# An antibody Fv against a Staphylococcus glycosyltransferase

The binder covers a surface made of two helices and an adjoining loop, where acidic side chains surround a small hydrophobic patch and a lysine. The surface belongs to a family 2 glycosyltransferase from Staphylococcus, and the sequence here may be just one domain of it.

Target: MEKLLSIVVPVYNNAYFLETCIESINKLNINKDKIEAIFVDDRSSDNSLEIVESFATKYDFIKVIQLAENTGSPS

Starting Fv: VH: EVQLVESGGGLIQPGGSLRLSCVVSGFTISDYGVSWIRQAPGKGLEWVSVIVKDGTTYYADSVKGRFTISRDSSQNTLYLQMNSLRAEDTAVYYCARDHNEYHAWGQGTLVTVSS VL: DIQMTQSPSPLSASVGDRVTITCQASQDVFKYVNWYQQKPGKAPKLLIHDASTLRAGVPSRFSGSGSGTDFTFTISSLQPEDIATYYCQQDFTPPWTFGGGTKVEIK

A model of the two together, with the target as the first chain:
Amino acid sequence: MEKLLSIVVPVYNNAYFLETCIESINKLNINKDKIEAIFVDDRSSDNSLEIVESFATKYDFIKVIQLAENTGSPS
Amino acid sequence: EVQLVESGGGLIQPGGSLRLSCVVSGFTISDYGVSWIRQAPGKGLEWVSVIVKDGTTYYADSVKGRFTISRDSSQNTLYLQMNSLRAEDTAVYYCARDHNEYHAWGQGTLVTVSS
Amino acid sequence: DIQMTQSPSPLSASVGDRVTITCQASQDVFKYVNWYQQKPGKAPKLLIHDASTLRAGVPSRFSGSGSGTDFTFTISSLQPEDIATYYCQQDFTPPWTFGGGTKVEIK
């Protein structure tokens, strides 16, 4: 399905922002089949990855990518 | 109208196998997360398993390795394959559509595991 | 797995009483707690989702609050038709575990 909006969100040790961010996207007045939010985890040491993975089970518009250990850079 | 109808329950001996079915109508089964939840007689609710929209499956620890959730979109049906059944698996098994606004449950099918 | 510890169980109250049921999650589930009502012989019915959002058609005497790990379900004025068992459930992280239930009785 063609997406009208793709949002890329960097994830690095920002666990407490993730719920607010995701719920803001969920509240958008757009057909969620036309939206995707791609959360890119840069090897978080807090529970950020677990949180976004839980949200991916809850919301279809969420996709999660974990960066390889040795990148070290924002993508 | 949304309906979920469970079937396939019955009496089985420990170590046996049983397959439950949940035929849904009023929605396409692959458009929602759909779950199995069970309730032992006189006891509380226990979540058993889910298949989410993209086909990923999750299981409660108590059933991992013994139970398999699946769906058939052409028949609009959810399944629970239950192997190596134990007495503690005795329960009414419900299927449910997991959605905040459209959450719906079947009426349940009884599974009794007894010698 | 996230454990949901529900209390009290059971609970007796008079018609018109304020009834409060609590549920504690073993880890942070944000707002993602549901409350169900189950009458004998019936499938459970969802009353509240996202801790405090009342499902359409549910009477306004039912309410919920909380976030993080501590959640509260309230019946502001108990009615005879509210005799049931009430369950909390977290639906944030699979397995989507239920609390042990609270059987509410009149008297």
């Amino acid at each position: 399905m063609e997406k009208l909006l793709s949002i890329v969100v960097p994830v690095y040790n920002n666990a407490y922002f993730l719920e607010t961010c995701i719920e803001s996207i969920n509240k958008l007045n757009i057909n969620k089949d036309k939206i995707e939010a791609i959360f890119v985890d840069d090897r978080s040491s807090d529970n950020s990855l677990e949180i976004v993975e839980s949200f991916a089970t809850k919301y279809d518009f969420i996709k999660v990518i974990q960066l390889a250990e040795n990148t070290g850079s924002p993508s | 109208e949304v309906q979920l109808v469970e079937s396939g329950g019955g009496l089985i001996q420990p170590g046996g196998s049983l397959r439950l079915s949940c035929v849904v109508s009023g929605f396409t089964i692959s458009d929602y997360g759909v779950s199995w939840i069970r309730q032992a007689p006189g006891k509380g609710l226990e979540w058993v398993s889910v298949i989410v929209k993209d086909g990923t499956t999750y299981y409660a620890d108590s059933v991992k390795g013994r139970f398999t959730i699946s769906r058939d979109s052409s028949q609009n049906t959810l399944y629970l394959q239950m192997n190596s059944l134990r007495a503690e698996d005795t329960a009414v098994y419900y299927c449910a559509r997991d959605h905040n606004e459209y959450h719906a449950w079947g009426q349940g099918t009884l599974v009794t595991v007894s010698s | 797995d996230i454990q949901m510890t529900q209390s009290p169980s059971p609970l007796s109250a008079s018609v018109g009483d304020r009834v409060t049921i609590t549920c504690q999650a073993s880890q942070d589930v944000f707002k993602y707690v549901n409350w169900y009502q189950q009458k004998p012989g019936k499938a459970p019915k969802l009353l509240i989702h996202d801790a405090s959002t009342l499902r359409a058609g549910v009477p306004s005497r039912f309410s919920g609050s909380g976030s993080g790990t501590d959640f509260t379900f309230t019946i502001s004025s108990l009615q005879p038709e509210d005799i049931a068992t009430y369950y909390c459930q977290q639906d944030f992280t699979p397995p989507w575990t239920f609390g042990g239930g609270t059987k509410v009785e009149i008297k």

All structures and outcomes here are computed predictions, with no experiment behind them. Binder residues are marked HC (heavy chain) or LC (light chain), and unmarked residues are the target's. Numbering is sequential along each chain. Each variant is built on, and compared with, the parent, meaning the best design so far.

At the start, CDR-L1 meets Glu19 and Glu23 on one helix, CDR-L3 lies along the other from Ile51 to Lys58, and CDR-H2 reaches Thr57, Asp60 and Asp33.

## CDR-L2, CDR-H2 and CDR-L1

For LC Asp50→Asn, the predicted binding verdict is neutral. Neither side chain keeps a steady hold on the target from this CDR-L2 position, so the charge seems dispensable. HC Lys53 loses its salt bridge to Asp33 without evident cost, and the parent stays.

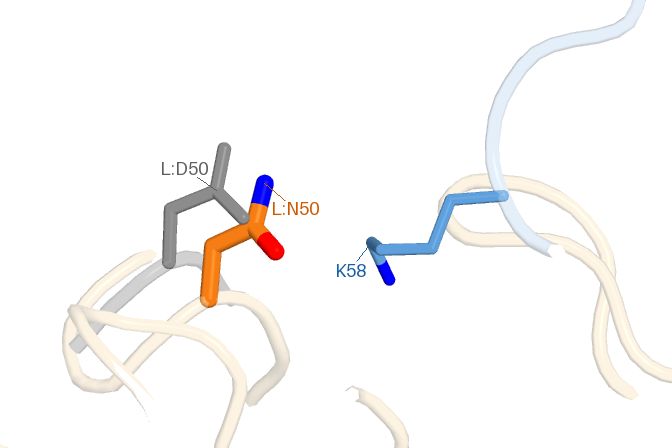
LC Asp50→Asn with target Lys58, showing the old side chain in gray, the new one in orange and the target in blue. Throughout, dashed lines are the polar contacts of just the one model drawn; the text counts only contacts that most of the models share.

The variant combining HC Lys53→Glu and LC Lys31→Gly has lower predicted affinity than the parent. In the parent, HC Lys53 pairs with Asp33 and Asp60, and LC Lys31 with Glu23. The variant cannot be placed reliably on the target. Reversing one positive charge and removing another plausibly suits an acidic surface poorly, but the effects cannot be separated.

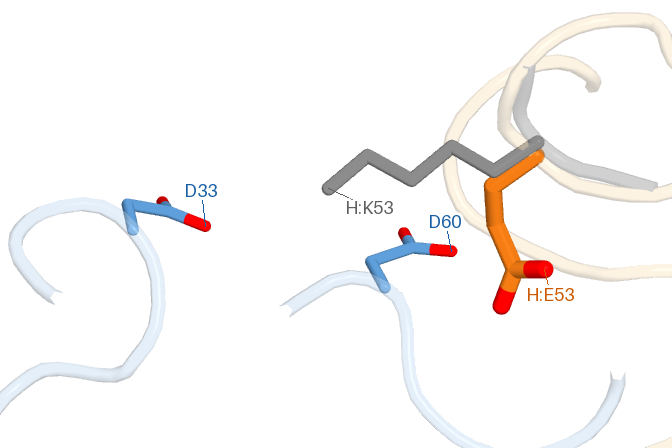
HC Lys53→Glu with target Asp33 and Asp60.

Introduced into this binder, LC Asp50→Arg is a setback for predicted binding. The aspartate has no stable contact to lose, yet the modelled binding arrangement becomes uncertain. Since asparagine is tolerated, the likelier trouble is arginine's bulk or its positive charge near Lys58.

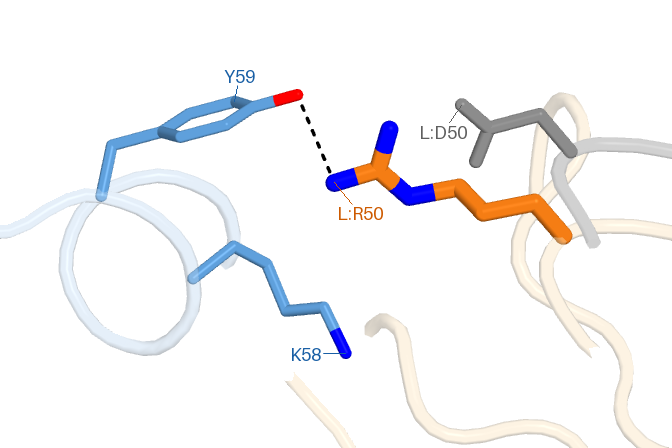
LC Asp50→Arg with target Lys58 and Tyr59.

Under LC Tyr32→Trp, the modelled interface becomes neither stronger nor weaker. This CDR-L1 tyrosine hydrogen-bonds to Glu19 and Glu23 and rests against Phe55 and Lys58. Tryptophan gives up the glutamates, keeps Phe55 and Lys58, and adds Tyr59. The salt bridges from LC Lys31 to Glu23 and HC Lys53 to Asp33 disappear, while LC Gln27 and LC Thr93 reach Glu50 and LC Phe30 reaches Phe55. These exchanges appear to balance, and tyrosine stays.

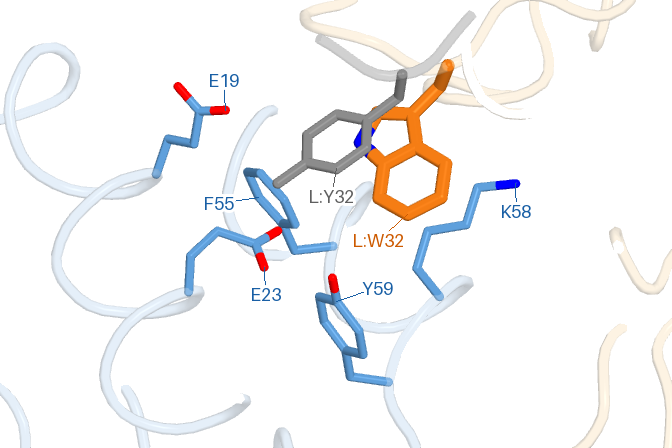
LC Tyr32→Trp with target Glu19, Glu23, Phe55, Lys58 and Tyr59.

For LC Tyr32→Gln, the predicted verdict is unfavorable. Glutamine can form hydrogen bonds but has no broad ring to lay against Phe55 and Lys58, and no dependable complex emerges. Taken with tryptophan, this suggests that aromatic packing matters more here than bonding to the glutamates.

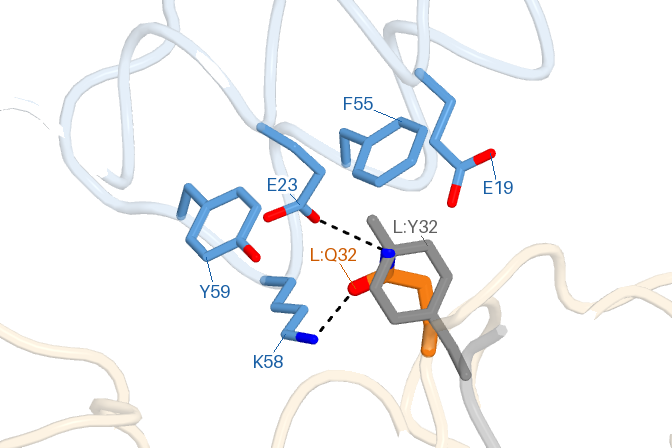
LC Tyr32→Gln with target Glu19, Glu23, Phe55, Lys58 and Tyr59.

## The helix from Glu50 to Lys58

With HC Tyr58→His, predicted affinity is higher, and this variant becomes the parent. The CDR-H2 tyrosine lies against Thr57, whereas histidine lies against Glu50, and the whole binder shifts. HC Val52 now covers Thr57. HC Lys53 gives up its Asp33 salt bridge and Asp60 packing to sit on Ala56 and hydrogen-bond to its backbone, and LC Phe30 leaves Ile51. The benefit may come from the new seating as much as from the histidine's own contact.

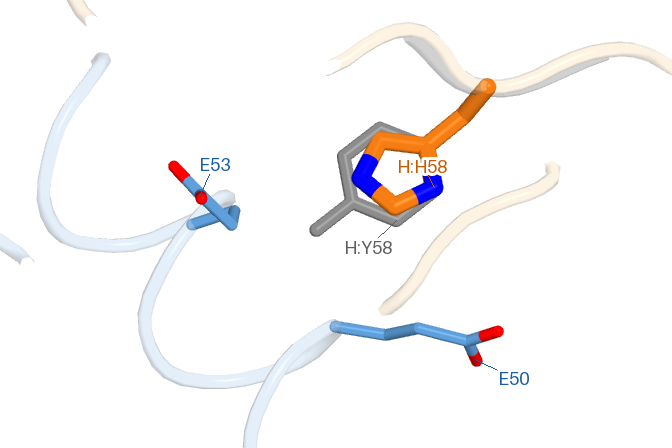
HC Tyr58→His with target Glu50 and Glu53, the old binder overlaid on the new pose.

Introduced together, HC His99→Gln and LC Phe92→Tyr are neutral for predicted binding, and neither is kept. In CDR-H3, glutamine preserves histidine's hydrogen bond to Asp60. In CDR-L3, tyrosine covers Ile51 and Phe55 just as phenylalanine does, with the same backbone hydrogen bond to Ser54. Each seems to do its predecessor's job. Elsewhere, HC Thr56 gains packing on Glu53, while HC Lys53 loses it on Ala56 and HC Asn100 on Lys58.

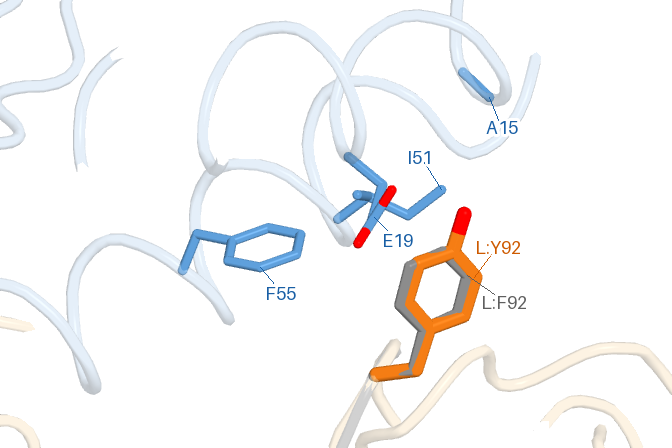
LC Phe92→Tyr with target Ala15, Glu19, Ile51 and Phe55.

Under HC Asp98→Arg, the interface is predicted to weaken. The CDR-H3 aspartate only grazes Thr57. Arginine hydrogen-bonds to that residue's backbone but brings a positive charge close to Lys58. The binder shifts again, regaining contacts with Asp60, Ile51 and Ser54 but losing those of HC Val52 with Thr57 and HC Lys53 with Ala56. Repulsion and displacement probably outweigh the new bond.

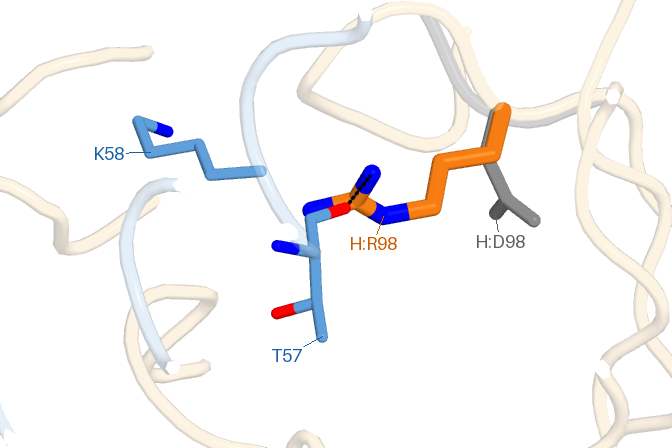
HC Asp98→Arg with target Thr57 and Lys58, the old binder overlaid on the new pose.

Looking at HC Asn100→Arg, the predicted binding verdict is neutral. Asparagine at this CDR-H3 position touches Lys58, and the longer arginine also packs against Tyr59 and hydrogen-bonds to it. LC Asp91 gains packing on Lys58, but HC Lys53 lets go of Ala56, perhaps cancelling the gains. The parent is unchanged.

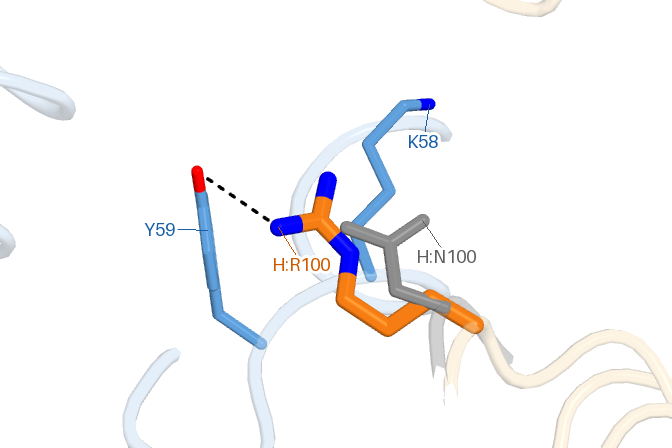
HC Asn100→Arg with target Lys58 and Tyr59.

The variant LC Pro94→Phe has higher predicted affinity and becomes the parent. Proline at this CDR-L3 position meets only Glu50, while phenylalanine spreads over Glu50, Glu53 and Ser54. Glutamates have nonpolar stems, so a ring can pack even on an acidic helix, which may explain the gain. HC His58 and HC Thr56 also settle against Glu53, and LC Asp91 forms a backbone hydrogen bond with Ser54. In exchange, HC Thr56 loses its hydrogen bond to Glu53, and CDR-H2 loses packing on Ala56 and Thr57.

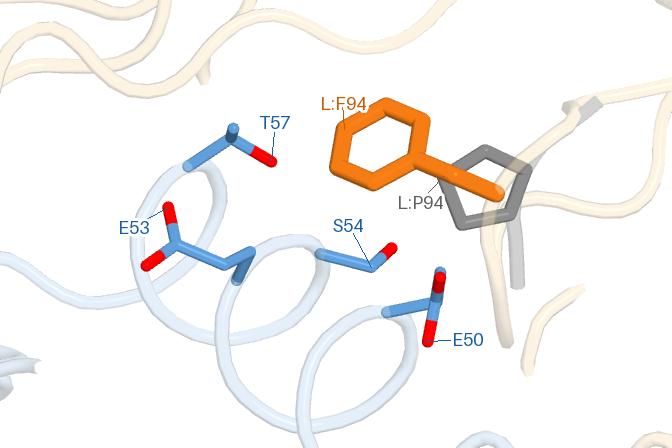
LC Pro94→Phe with target Glu50, Glu53, Ser54 and Thr57.

## The flanks at Tyr59, Glu19 and Glu50

Introduced together, HC Asn100→Arg and LC Phe30→Tyr improve predicted binding, and both pass into the parent. Arginine again extends from Lys58 to pack and hydrogen-bond with Tyr59. In CDR-L1, tyrosine rests on Glu19 as phenylalanine does. Arginine alone is neutral in the earlier parent, but that parent lacks LC Phe94, and the tyrosine is never tried alone. Neither edit can take the credit by itself.

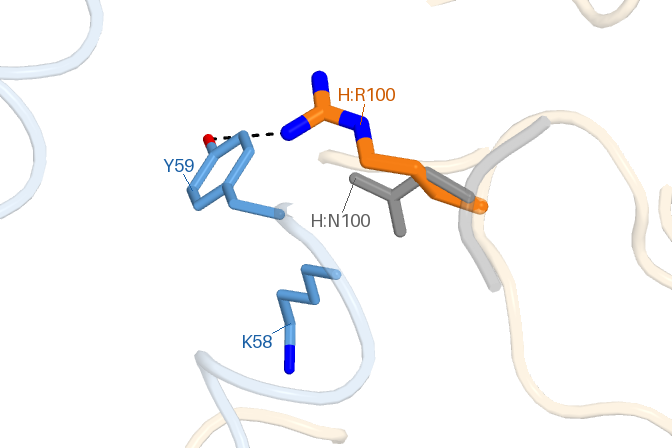
HC Asn100→Arg with target Lys58 and Tyr59.

Under LC Thr93→Arg, the modelled interface becomes weaker. This CDR-L3 threonine sits against Ile51. Arginine keeps that contact and adds Glu50, and the backbones of LC Phe94 and Glu50 form a hydrogen bond. These contacts do not explain the loss, though a long, charged side chain may be costly to fit here.

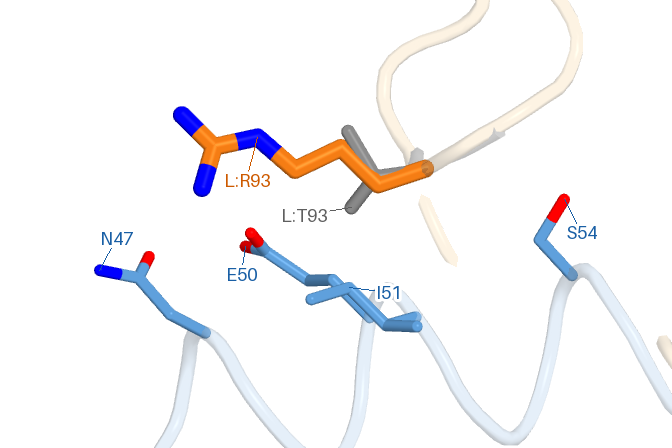
LC Thr93→Arg with target Asn47, Glu50, Ile51 and Ser54.

For LC Thr93→Ser, the predicted verdict is neutral, so threonine stays. Serine still touches Ile51, and the same backbone bond appears between LC Phe94 and Glu50. Threonine's methyl group seems unnecessary, and the extra bond brings no evident advantage in either variant.

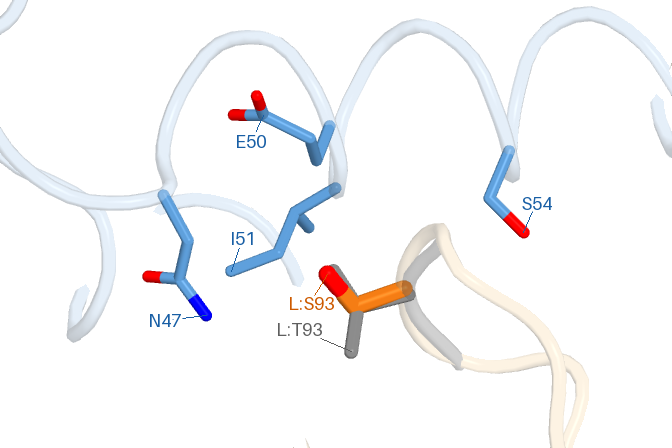
LC Thr93→Ser with target Asn47, Glu50, Ile51 and Ser54.

With HC His58→Trp, predicted affinity is similar to the parent's. The larger ring keeps histidine's contacts with Glu50 and Glu53 and extends to Leu49, while HC Thr56 comes away from Glu53. This looks like an even trade, and histidine stays.

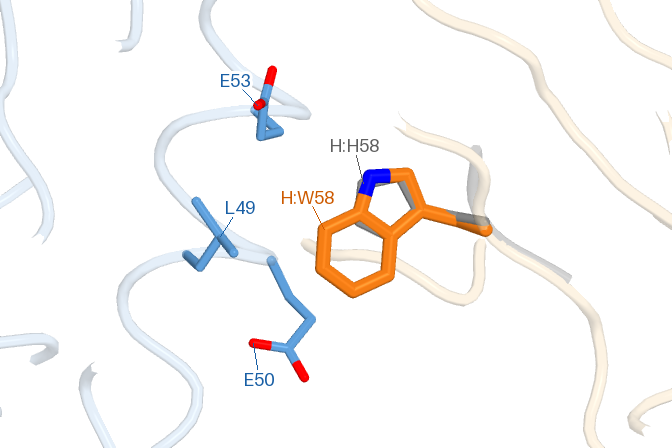
HC His58→Trp with target Leu49, Glu50 and Glu53.

## CDR-H3 and the loop after the helix

Introduced into this parent, HC Arg100→Trp is neutral for predicted binding and is not kept. Tryptophan lies against Tyr59 but lacks arginine's hydrogen bond to it and its contact with Lys58. Aromatic packing may compensate, and a positive charge does not appear essential.

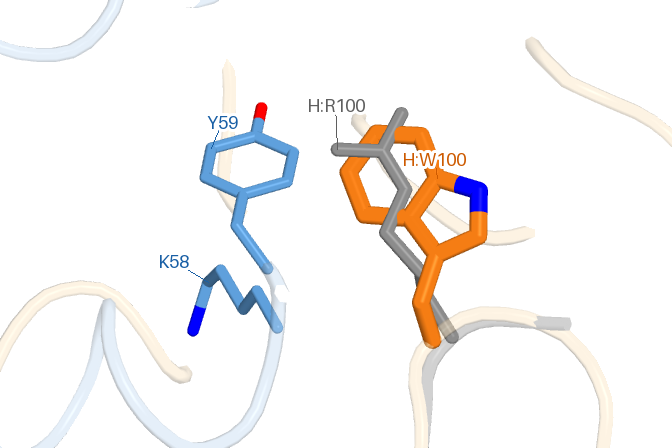
HC Arg100→Trp with target Lys58 and Tyr59.

Under HC His99→Tyr, the interface is expected to be neither stronger nor weaker, so histidine remains. Tyrosine preserves the hydrogen bond to Asp60 and adds packing there. Histidine, glutamine and tyrosine all supply this bond, which suggests that the donor's shape matters little.

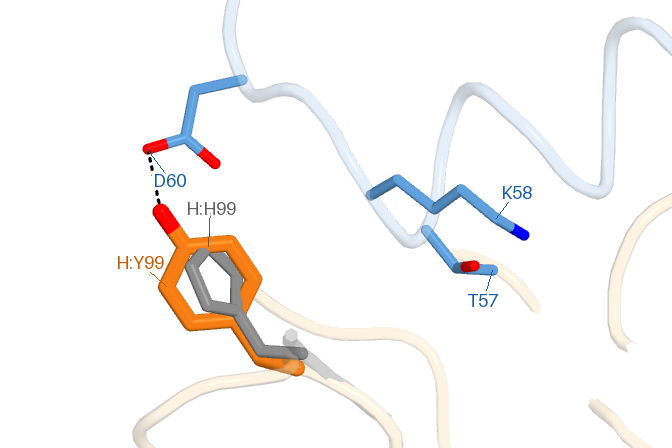
HC His99→Tyr with target Thr57, Lys58 and Asp60.

## What this target wants from a binder

The best design overall carries HC Tyr58→His, HC Asn100→Arg, LC Phe30→Tyr and LC Pro94→Phe. Its predicted binding is far better than that of the starting Fv, and its interface is modelled with confidence.

Final Fv: VH: EVQLVESGGGLIQPGGSLRLSCVVSGFTISDYGVSWIRQAPGKGLEWVSVIVKDGTTHYADSVKGRFTISRDSSQNTLYLQMNSLRAEDTAVYYCARDHREYHAWGQGTLVTVSS VL: DIQMTQSPSPLSASVGDRVTITCQASQDVYKYVNWYQQKPGKAPKLLIHDASTLRAGVPSRFSGSGSGTDFTFTISSLQPEDIATYYCQQDFTFPWTFGGGTKVEIK

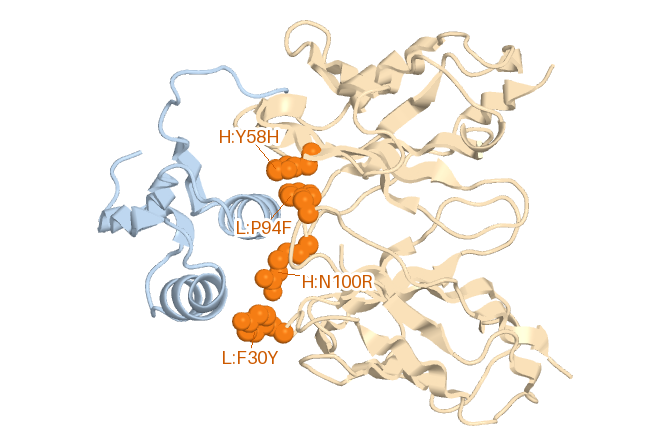
The whole final complex, with the target in pale blue, the binder in pale orange and the side chains that differ from the start as orange spheres.

The predictions favor aromatic side chains across the two helices: tyrosine or tryptophan at LC 32 against Phe55 and Lys58, a ring at LC 92 over Ile51 and Phe55, and phenylalanine at LC 94 along Glu50, Glu53 and Ser54. Beside these, HC 58 suits histidine or, in the later parent, tryptophan, and LC 93 suits a small residue.

Polar contacts surround this core. LC Lys31 pairs with Glu23 and LC Asp91 with Lys58, LC Trp96 hydrogen-bonds to Ser54 and HC Thr56 to Gln66, and HC 99 offers a donor to Asp60. Arginine or tryptophan at HC 100 reaches Tyr59, with LC Tyr30 against Glu19 on the other helix.

The predictions disfavor glutamine at LC 32, the combination of HC Glu53 and LC Gly31, and arginine at LC 50, LC 93 or HC 98. Although the surface is acidic, positive charge needs careful placement, especially near Lys58, and added contacts alone do not guarantee better predicted binding.